Fitting a minibinder to a ferredoxin surface

How can a helix grip a surface made largely of loops, where cysteines and small nonpolar side chains lie among acidic residues and exposed backbone? Nonpolar groups need close cover, while polar groups that lose their water need new partners. This is the problem posed by a bacterial ferredoxin, here paired with a 91-residue minibinder.

Target sequence: MPRTPVVDQECCIGCEVCTQICPEVFRMEGEEDGHSHDHHDHKSEVYNPTGAPEEKIEQAMDACPAACIYWDE

Starting binder sequence: SPPPSPRRAKREFRRHLRRMARRARRGPIEAREVLRRFTRRLMREYGILSPEVTRALRRMYKRFLEVAKENGGLFSAENARRAIRAVAAVP

Structure prediction before any mutation:
């Protein structure tokens, strides 16, 4: 059963660790075409929950120093 | 740059908090913003951090955020000294 990753929006600090490790699944809020030009300290979001193997998603979870990414279940 | 040890990361975080405390004299700063700035600086300097350093950051960040929670999620002149002492006490 595939699992869906979640970024806790109350917890996320916007450090971009997960988007650097797993850009196939995570992006910073407001990056519709890949531009990151206006800084409002955006938070990470899951835009493509099936975009990478679970192992890679877990690497991003494990690297988050705020521990804000978890499986939705 | 070579990856930092957990002890070096702790020293750098405490220095960062003292710097942020000075800025907080001009007004409260969201605790998450304090952490975001430090984490981004570490990533720029060292790249992806080791599991040891990440675990150390998690302990320190948790303690820092616990103190900030008592002040509405803010780092301010009111709680800066307590927050810095709490982080210093993390093993």
């Amino acid at each position: 059963m595939p699992r869906t990753p979640v970024v806790d929006q109350e917890c996320c600090i916007g450090c971009e660790v997960c988007t650097q490790i797993c850009p196939e699944v995570f992006r910073m809020e407001g990056e519709e075409d890949g531009h990151s030009h206006d800084h409002h300290d955006h938070k990470s979001e899951v835009y493509n929950p099936t975009g990478a193997p679970e192992e890679k998603i877990e690497q991003a979870m494990d690297a988050c120093p705020a521990a804000c990414i978890y499986w939705d279940e | 740059s070579p990856p930092p040890s957990p002890r070096r990361a702790k020293r750098e975080f405490r220095r960062h908090l003292r710097r942020m405390a000075r800025r907080a004299r001009r007004g409260p700063i969201e605790a998450r913003e304090v952490l975001r700035r430090f984490t981004r600086r570490l990533m720029r300097e060292y790249g992806i951090l080791s599991p040891e350093v990440t675990r150390a950051l998690r302990r320190m960040y948790k303690r820092f955020l616990e103190v900030a929670k008592e002040n509405g999620g803010l780092f301010s002149a009111e709680n800066a000294r307590r927050a810095i002492r709490a982080v210093a006490a993390v093993p």

No binding was measured; all structures and outcomes here are computed predictions.

At the start, the binder's helix 2 runs along target residues I13 to V17, and its helix 3 meets the target stretch from M61 to A67. Each candidate is made from the working design, the best so far, and replaces it only if predicted to bind better.

Is the interaction with the target likely to be reinforced by R32→K in helix 2 together with T54→V in helix 3?

Prediction: Yes, likely reinforced, and both substitutions are kept. Like the arginine, binder K32 hydrogen-bonds to the backbone of target E10, rests against I13 and lies near the positive K43. Binder V54 meets target A63 as threonine did. Exchanging a hydroxyl for a methyl plausibly suits that nonpolar neighbour, but neither substitution can be credited alone.

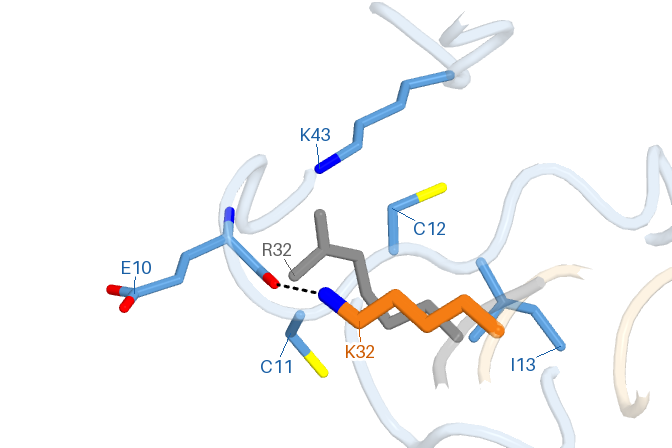
R32→K with target E10, I13 and K43, showing the old side chain in gray, the new one in orange and target residues in blue. Only one of the repeated predictions is pictured each time, with dashes for its possible hydrogen bonds; a bond that most other predictions lack is treated as absent in the text.

True or false: the V54→L candidate is expected to bind less tightly than the working design.

Prediction: True, much less tightly, so valine stays. Binder V54 sits against target A63, whereas with leucine the binder cannot be placed reliably. The longer side chain may fit poorly in a space that suits valine.

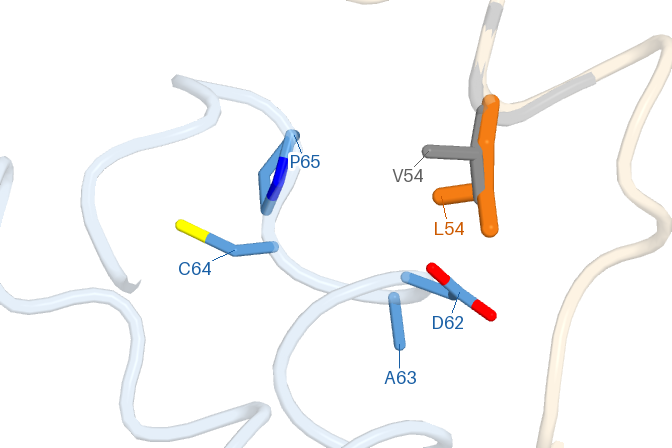
V54→L beside target D62, A63, C64 and P65.

Does combining K32→R with R36→I, both in helix 2, reduce modelled binding?

Prediction: Yes, it reduces it sharply, and both are discarded. Beforehand, binder K32 contacts target E10 and I13, while binder R36 hydrogen-bonds to the target's I13 backbone and lies against G14. Afterwards, no dependable arrangement emerges. Since the starting design accommodates R32, suspicion falls on isoleucine, whose side chain cannot hydrogen-bond, although the pair does not isolate it.

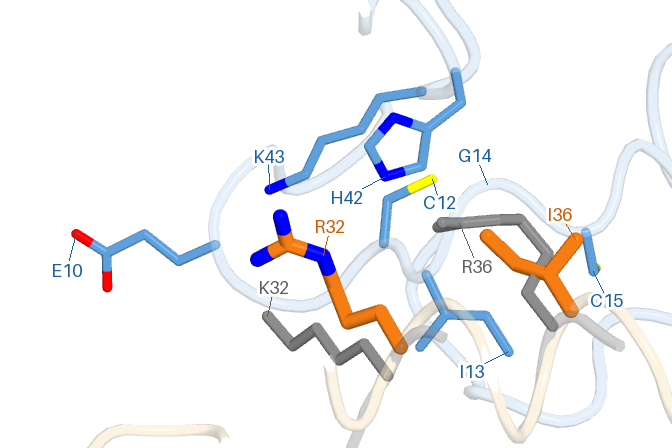
K32→R and R36→I with target E10, I13, G14, H42 and K43.

Is L65→R, in helix 3, an upgrade over the working design for predicted binding?

Prediction: Yes, it's an upgrade, and it is carried forward. Leucine has no consistent contact with the target. Arginine reaches target C11, touching it and hydrogen-bonding to its backbone. This added anchor appears to outweigh the loss of contact between binder Y61 and target I13.

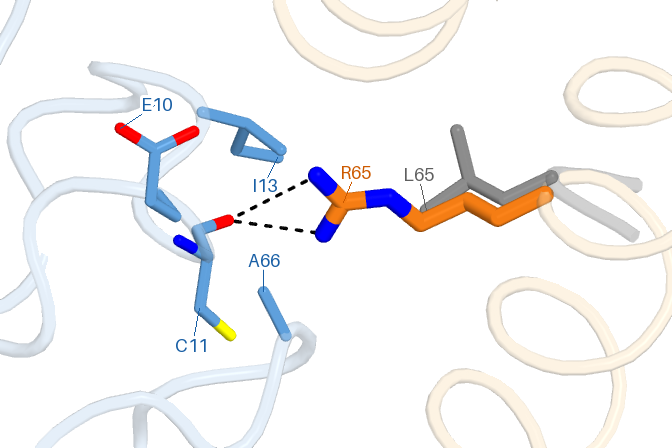
L65→R near target E10, C11, I13 and A66.

Hypothetically, would Y61→F in helix 3 make this binder worse at binding the target or better?

Prediction: Worse, so tyrosine remains. Both rings lie against target P65, a common pairing of aromatic side chain and proline. The tyrosine hydroxyl seems to contribute something, but the contacts do not reveal what.

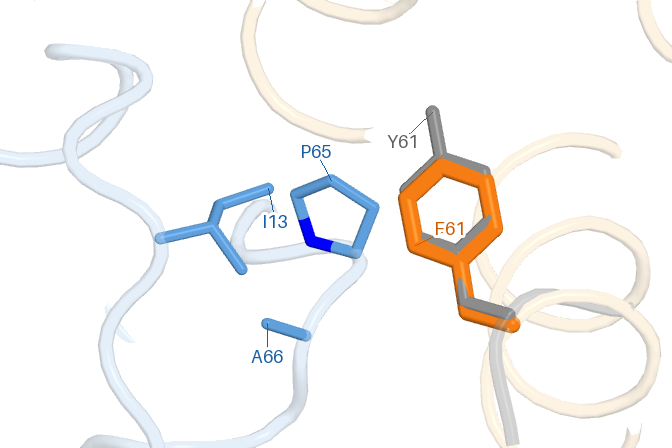
Y61→F with target I13, P65 and A66.

Could you tell me whether R40→F, in helix 2, improves the binder's predicted affinity?

Prediction: No, affinity drops, and arginine is retained. Binder R40 forms a salt bridge with target E16, hydrogen-bonds to the G14 backbone and lies along C15 and E16. Phenylalanine touches all of these residues but supplies neither charge nor a hydrogen-bond donor. Covering this acidic patch is apparently no substitute for pairing with it.

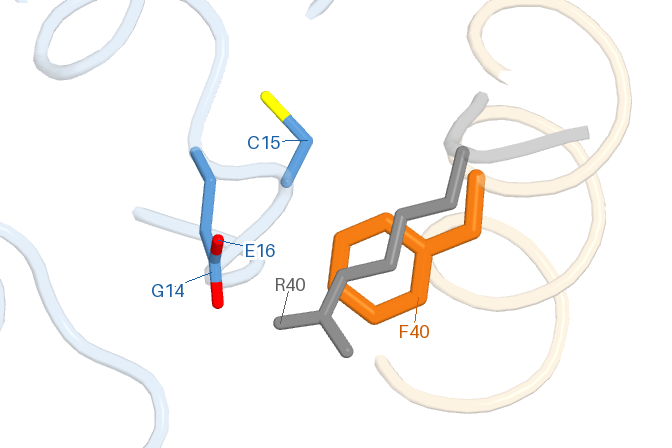
R40→F beside target G14, C15 and E16.

Is the interaction likely to be reinforced by V54→R?

Prediction: No, likely undermined, and severely, so the working design stands. Valine's contact with target A63 gives way to a complex too uncertain to interpret. Although target D62 is nearby and acidic, this position probably lacks room for a long, charged side chain.

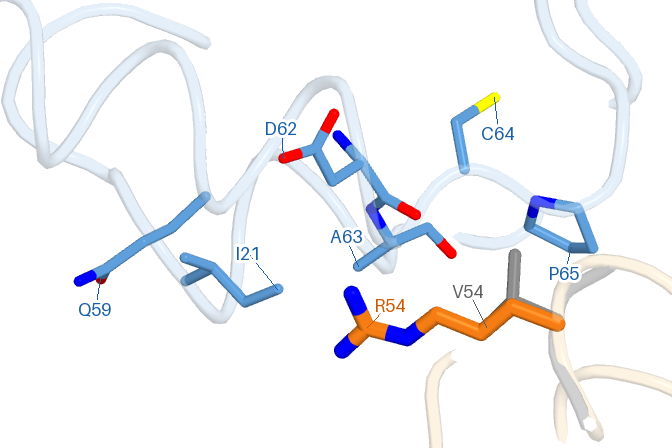
V54→R, superimposed on the earlier design's pose, with target I21, Q59, D62, A63 and P65.

True or false: the candidate carrying R36→W and R40→A is expected to bind less tightly than the working design.

Prediction: True, far less tightly, and neither is kept. Binder W36 still touches target G14 and H42 and leans on I13, but arginine's hydrogen bonds to H42 and the I13 backbone disappear. Binder A40 has no lasting contact, giving up the salt bridge to target E16 and the bond to the G14 backbone. Binder Y61 regains target I13. The lost polar interactions are a likely cause, though the cost cannot be divided between the substitutions.

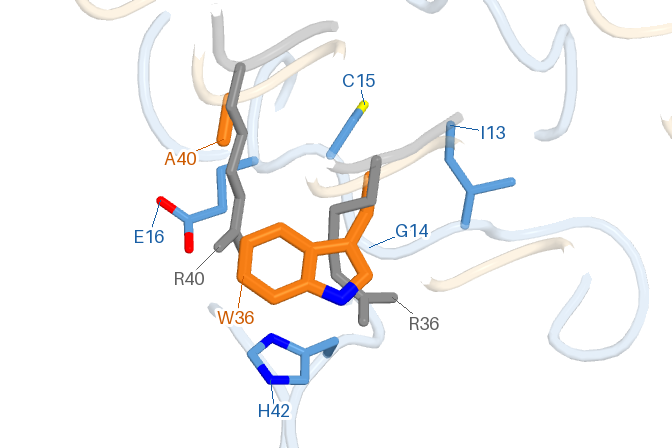
R36→W and R40→A with target I13, G14, C15, E16 and H42.

Does T39→N, in helix 2, reduce modelled binding?

Prediction: Yes, it reduces it greatly, so threonine stays. Binder T39 nestles against target C15 and P65, where the two main stretches of the site meet. With asparagine, the binder's position becomes uncertain. A polar amide may be hard to bury where threonine offers a compact branch with a methyl group.

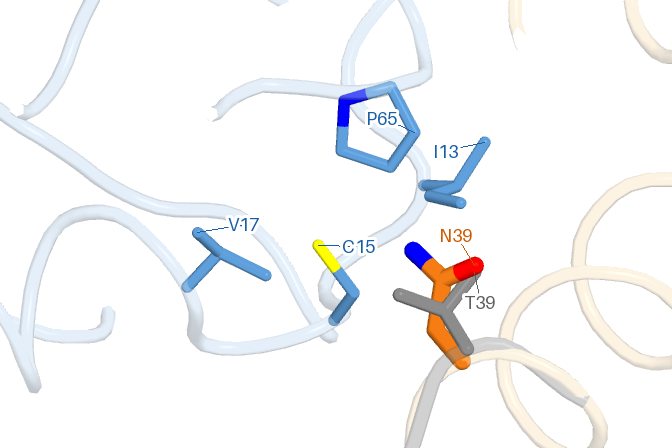
T39→N, overlaid on the earlier design's pose, with target I13, C15, V17 and P65.

Is R58→V, in helix 3, an upgrade for predicted binding?

Prediction: No, it's a steep downgrade and is dropped. Binder R58 hydrogen-bonds to the backbone of target M61 and C64 while lying against P65 and A67. The valine candidate yields no trustworthy complex. Arginine suits the end of a target helix, where backbone carbonyls are typically available, and valine presumably lacks both the reach and the donors to replace it.

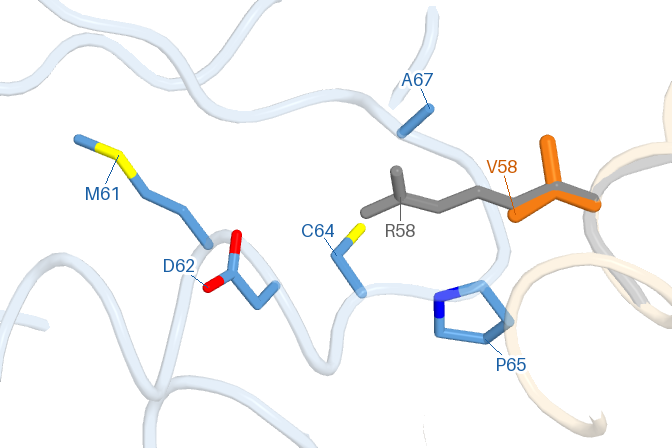
R58→V, placed on the earlier design's pose, with target M61, D62, C64, P65 and A67.

Hypothetically, would E30→P, in the loop before helix 2, make binding worse or better?

Prediction: Better, and proline joins the working design. Neither residue makes a persistent target contact. Elsewhere, binder Y61 gains contact with target I13, and binder R40 loses its hydrogen bond to the target's G14 backbone. These shifts do not clearly explain the gain. Proline might stiffen the loop, or removing a negative charge might help near an acidic target.

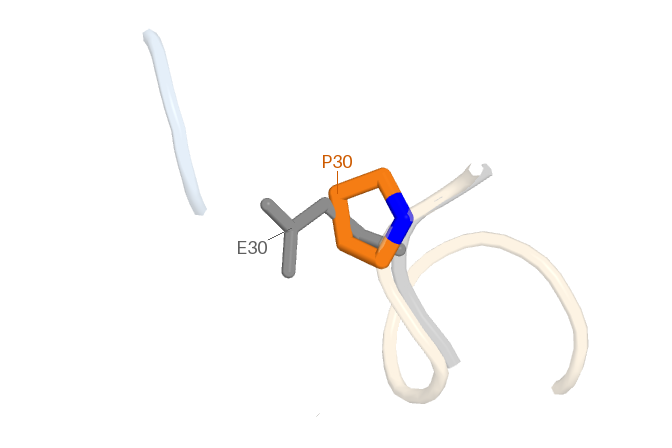
E30→P, with no target residue close enough to be drawn.

Would you kindly tell me whether M43→L, in helix 2, improves predicted affinity?

Prediction: No, affinity is about steady, and methionine stays. Either side chain touches target V17, although with leucine binder K32 loses contact with target I13. This spot seems to accept either of these similarly sized nonpolar residues.

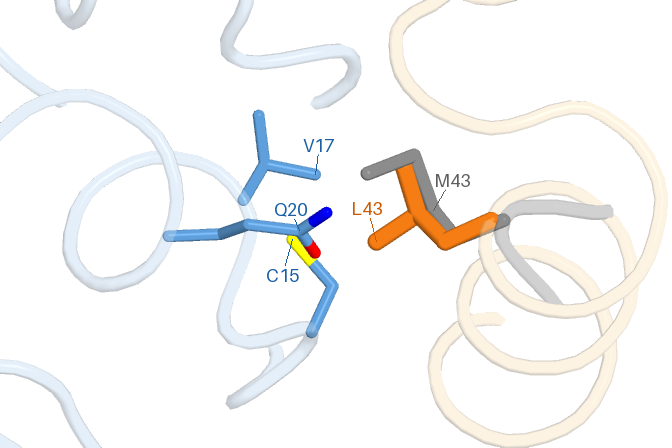
M43→L beside target C15, V17 and Q20.

With R65 and P30 now in the binder, is the interaction likely to be reinforced by V54→L?

Prediction: No, likely undermined by a wide margin, and valine is kept. This time leucine can be located, touching target P65 as well as the A63 that valine meets. An added contact need not mean a better fit: the extra bulk may keep helix 3 from seating properly.

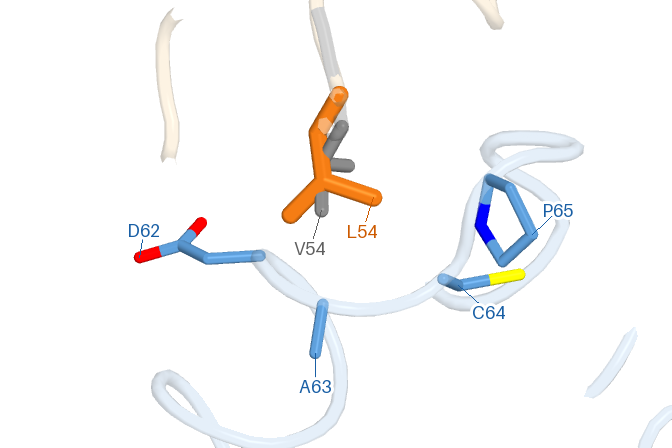
V54→L with target D62, A63, C64 and P65.

True or false: the R58→S candidate is expected to bind less tightly than the working design.

Prediction: True, much less tightly, so it is set aside. Serine hydrogen-bonds to the backbone of target P65, but arginine's bonds to the M61, D62 and C64 backbone vanish, along with its packing against P65 and A67. Binder T39 and V54 gain contact with target P65. Meanwhile, binder K32 loses its bonds to the backbone of target Q9 and C12, and binder R36 leaves target H42. Such scattered changes suggest that R58 helps position the whole binder.

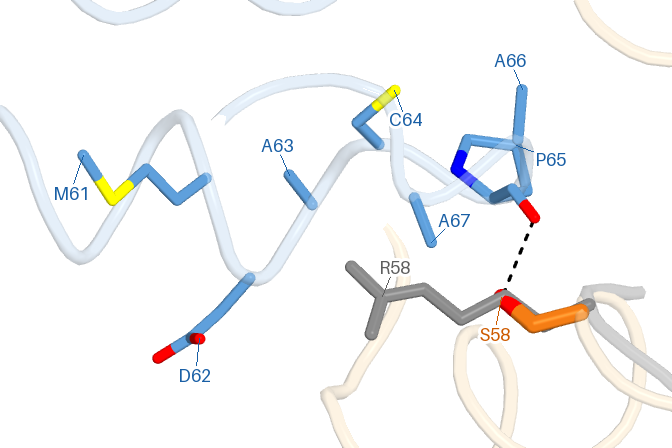
R58→S beside the target stretch from M61 to A67.

Does R36→Q reduce modelled binding?

Prediction: Yes, it reduces it, and arginine remains. Glutamine preserves the hydrogen bond to the target's I13 backbone and the packing against I13 and G14. It trades target H42 for H40, also bonding to that residue's backbone. Binder R40 recovers its bond to target G14, while binder K32 loses those to target Q9 and C12. With so much contact preserved, the missing positive charge is a plausible cause.

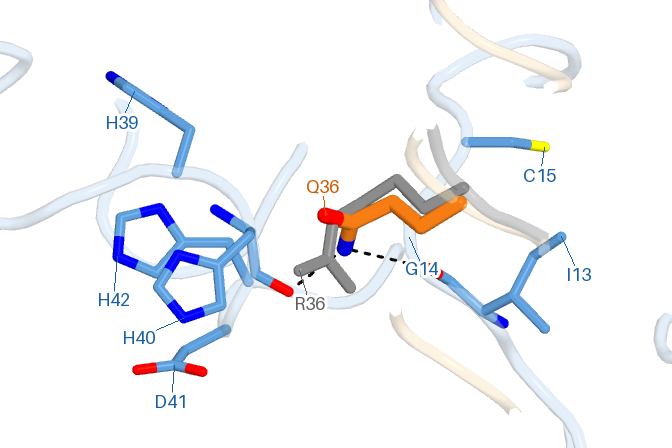
R36→Q with target I13, G14, H40, D41 and H42.

Is K32→A an upgrade over the working design for predicted binding?

Prediction: Yes, it's an upgrade, and alanine is adopted. It keeps the contact with target I13 while giving up lysine's hydrogen bonds to the backbone of Q9, E10 and C12. Binder R36 also loses touch with target H42. However, alanine removes a positive charge from beside target K43. Relief of that repulsion, perhaps aided by alanine's preference for helices, may be worth more than the bonds of a flexible side chain.

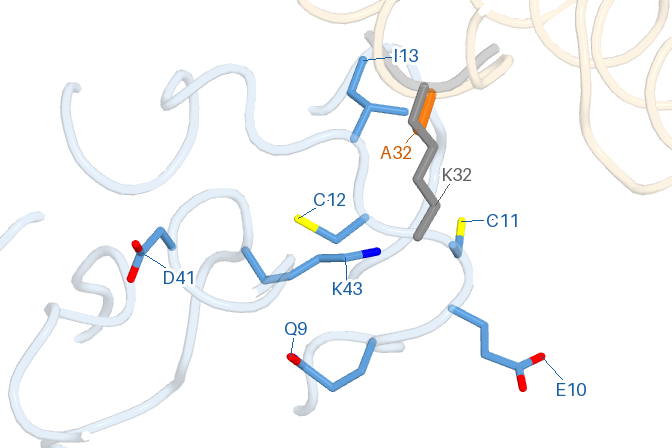
K32→A with target Q9, E10, C12, I13 and K43.

Hypothetically, would R36→E make this binder worse at binding the target or better?

Prediction: Worse, so the working design is unchanged. Both side chains lie against target I13 and G14, and the contacts alone do not distinguish them. Reversing the charge near an acidic surface is a reasonable explanation, consistent with the decline predicted for neutral glutamine.

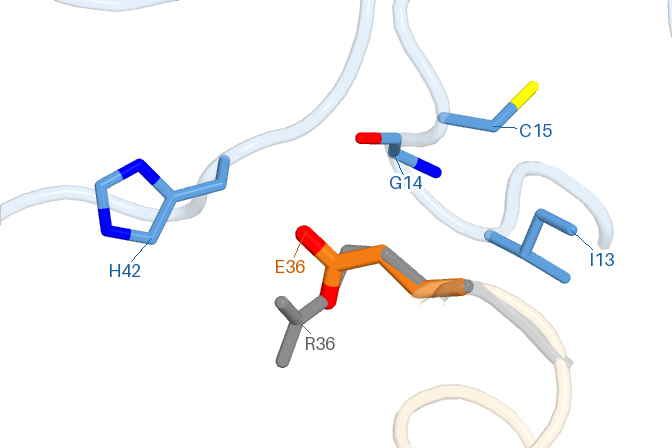
R36→E beside target I13, G14, C15 and H42.

Could you tell me whether R58→I improves predicted affinity?

Prediction: No, affinity drops steeply, and arginine is retained. Binder R58 bonds to the backbone of target M61, D62 and C64, whereas the isoleucine candidate has no reliable placement. Together with valine and serine, this suggests that neither nonpolar bulk nor a short polar group can do arginine's job.

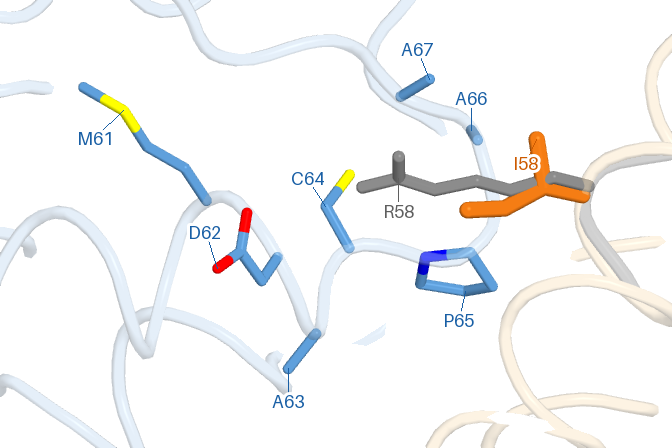
R58→I, superimposed on the earlier design's pose, with the target stretch from M61 to A67.

The best design overall carries E30→P, R32→A (by way of lysine), T54→V and L65→R, and it is predicted to bind far better than the starting design.

Final binder sequence: SPPPSPRRAKREFRRHLRRMARRARRGPIPAAEVLRRFTRRLMREYGILSPEVVRALRRMYKRFREVAKENGGLFSAENARRAIRAVAAVP

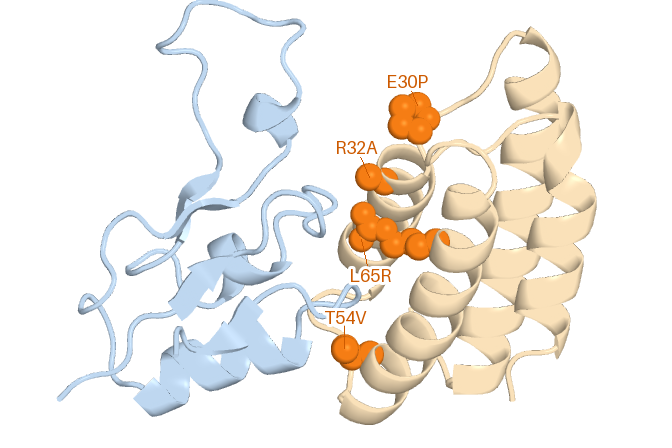
The whole final complex, with the target in pale blue, the binder in pale orange and the side chains that differ from the start as orange spheres.

Against this target, the predictions favor closely fitted nonpolar contacts surrounded by well-placed arginines. Binder R58 engages the backbone of target M61, D62 and C64, and every replacement tried is very costly. Binder R40 pairs with target E16, binder R65 reaches the backbone of target E10 and C11 in the final complex, and binder R36 covers target I13 and G14, where it is preferred to glutamine or glutamate.

Among these arginines, the predictions favor compact, branched side chains at binder positions 39 and 54: threonine against target C15 and valine against target A63. Tyrosine is preferred to phenylalanine at binder position 61, over target I13 and P65, while methionine and leucine serve about equally at binder position 43. Binder L35, I48 and L57 add nonpolar contacts whose importance is untested. Away from the target, proline is favored over glutamate at binder position 30.

The modelled results argue against enlarging binder V54, putting asparagine at 39, shortening R58 or removing the positive charge at 36 or 40. Yet positive charge is not favored everywhere: at binder position 32, beside target K43, a small neutral alanine is predicted to do better than lysine.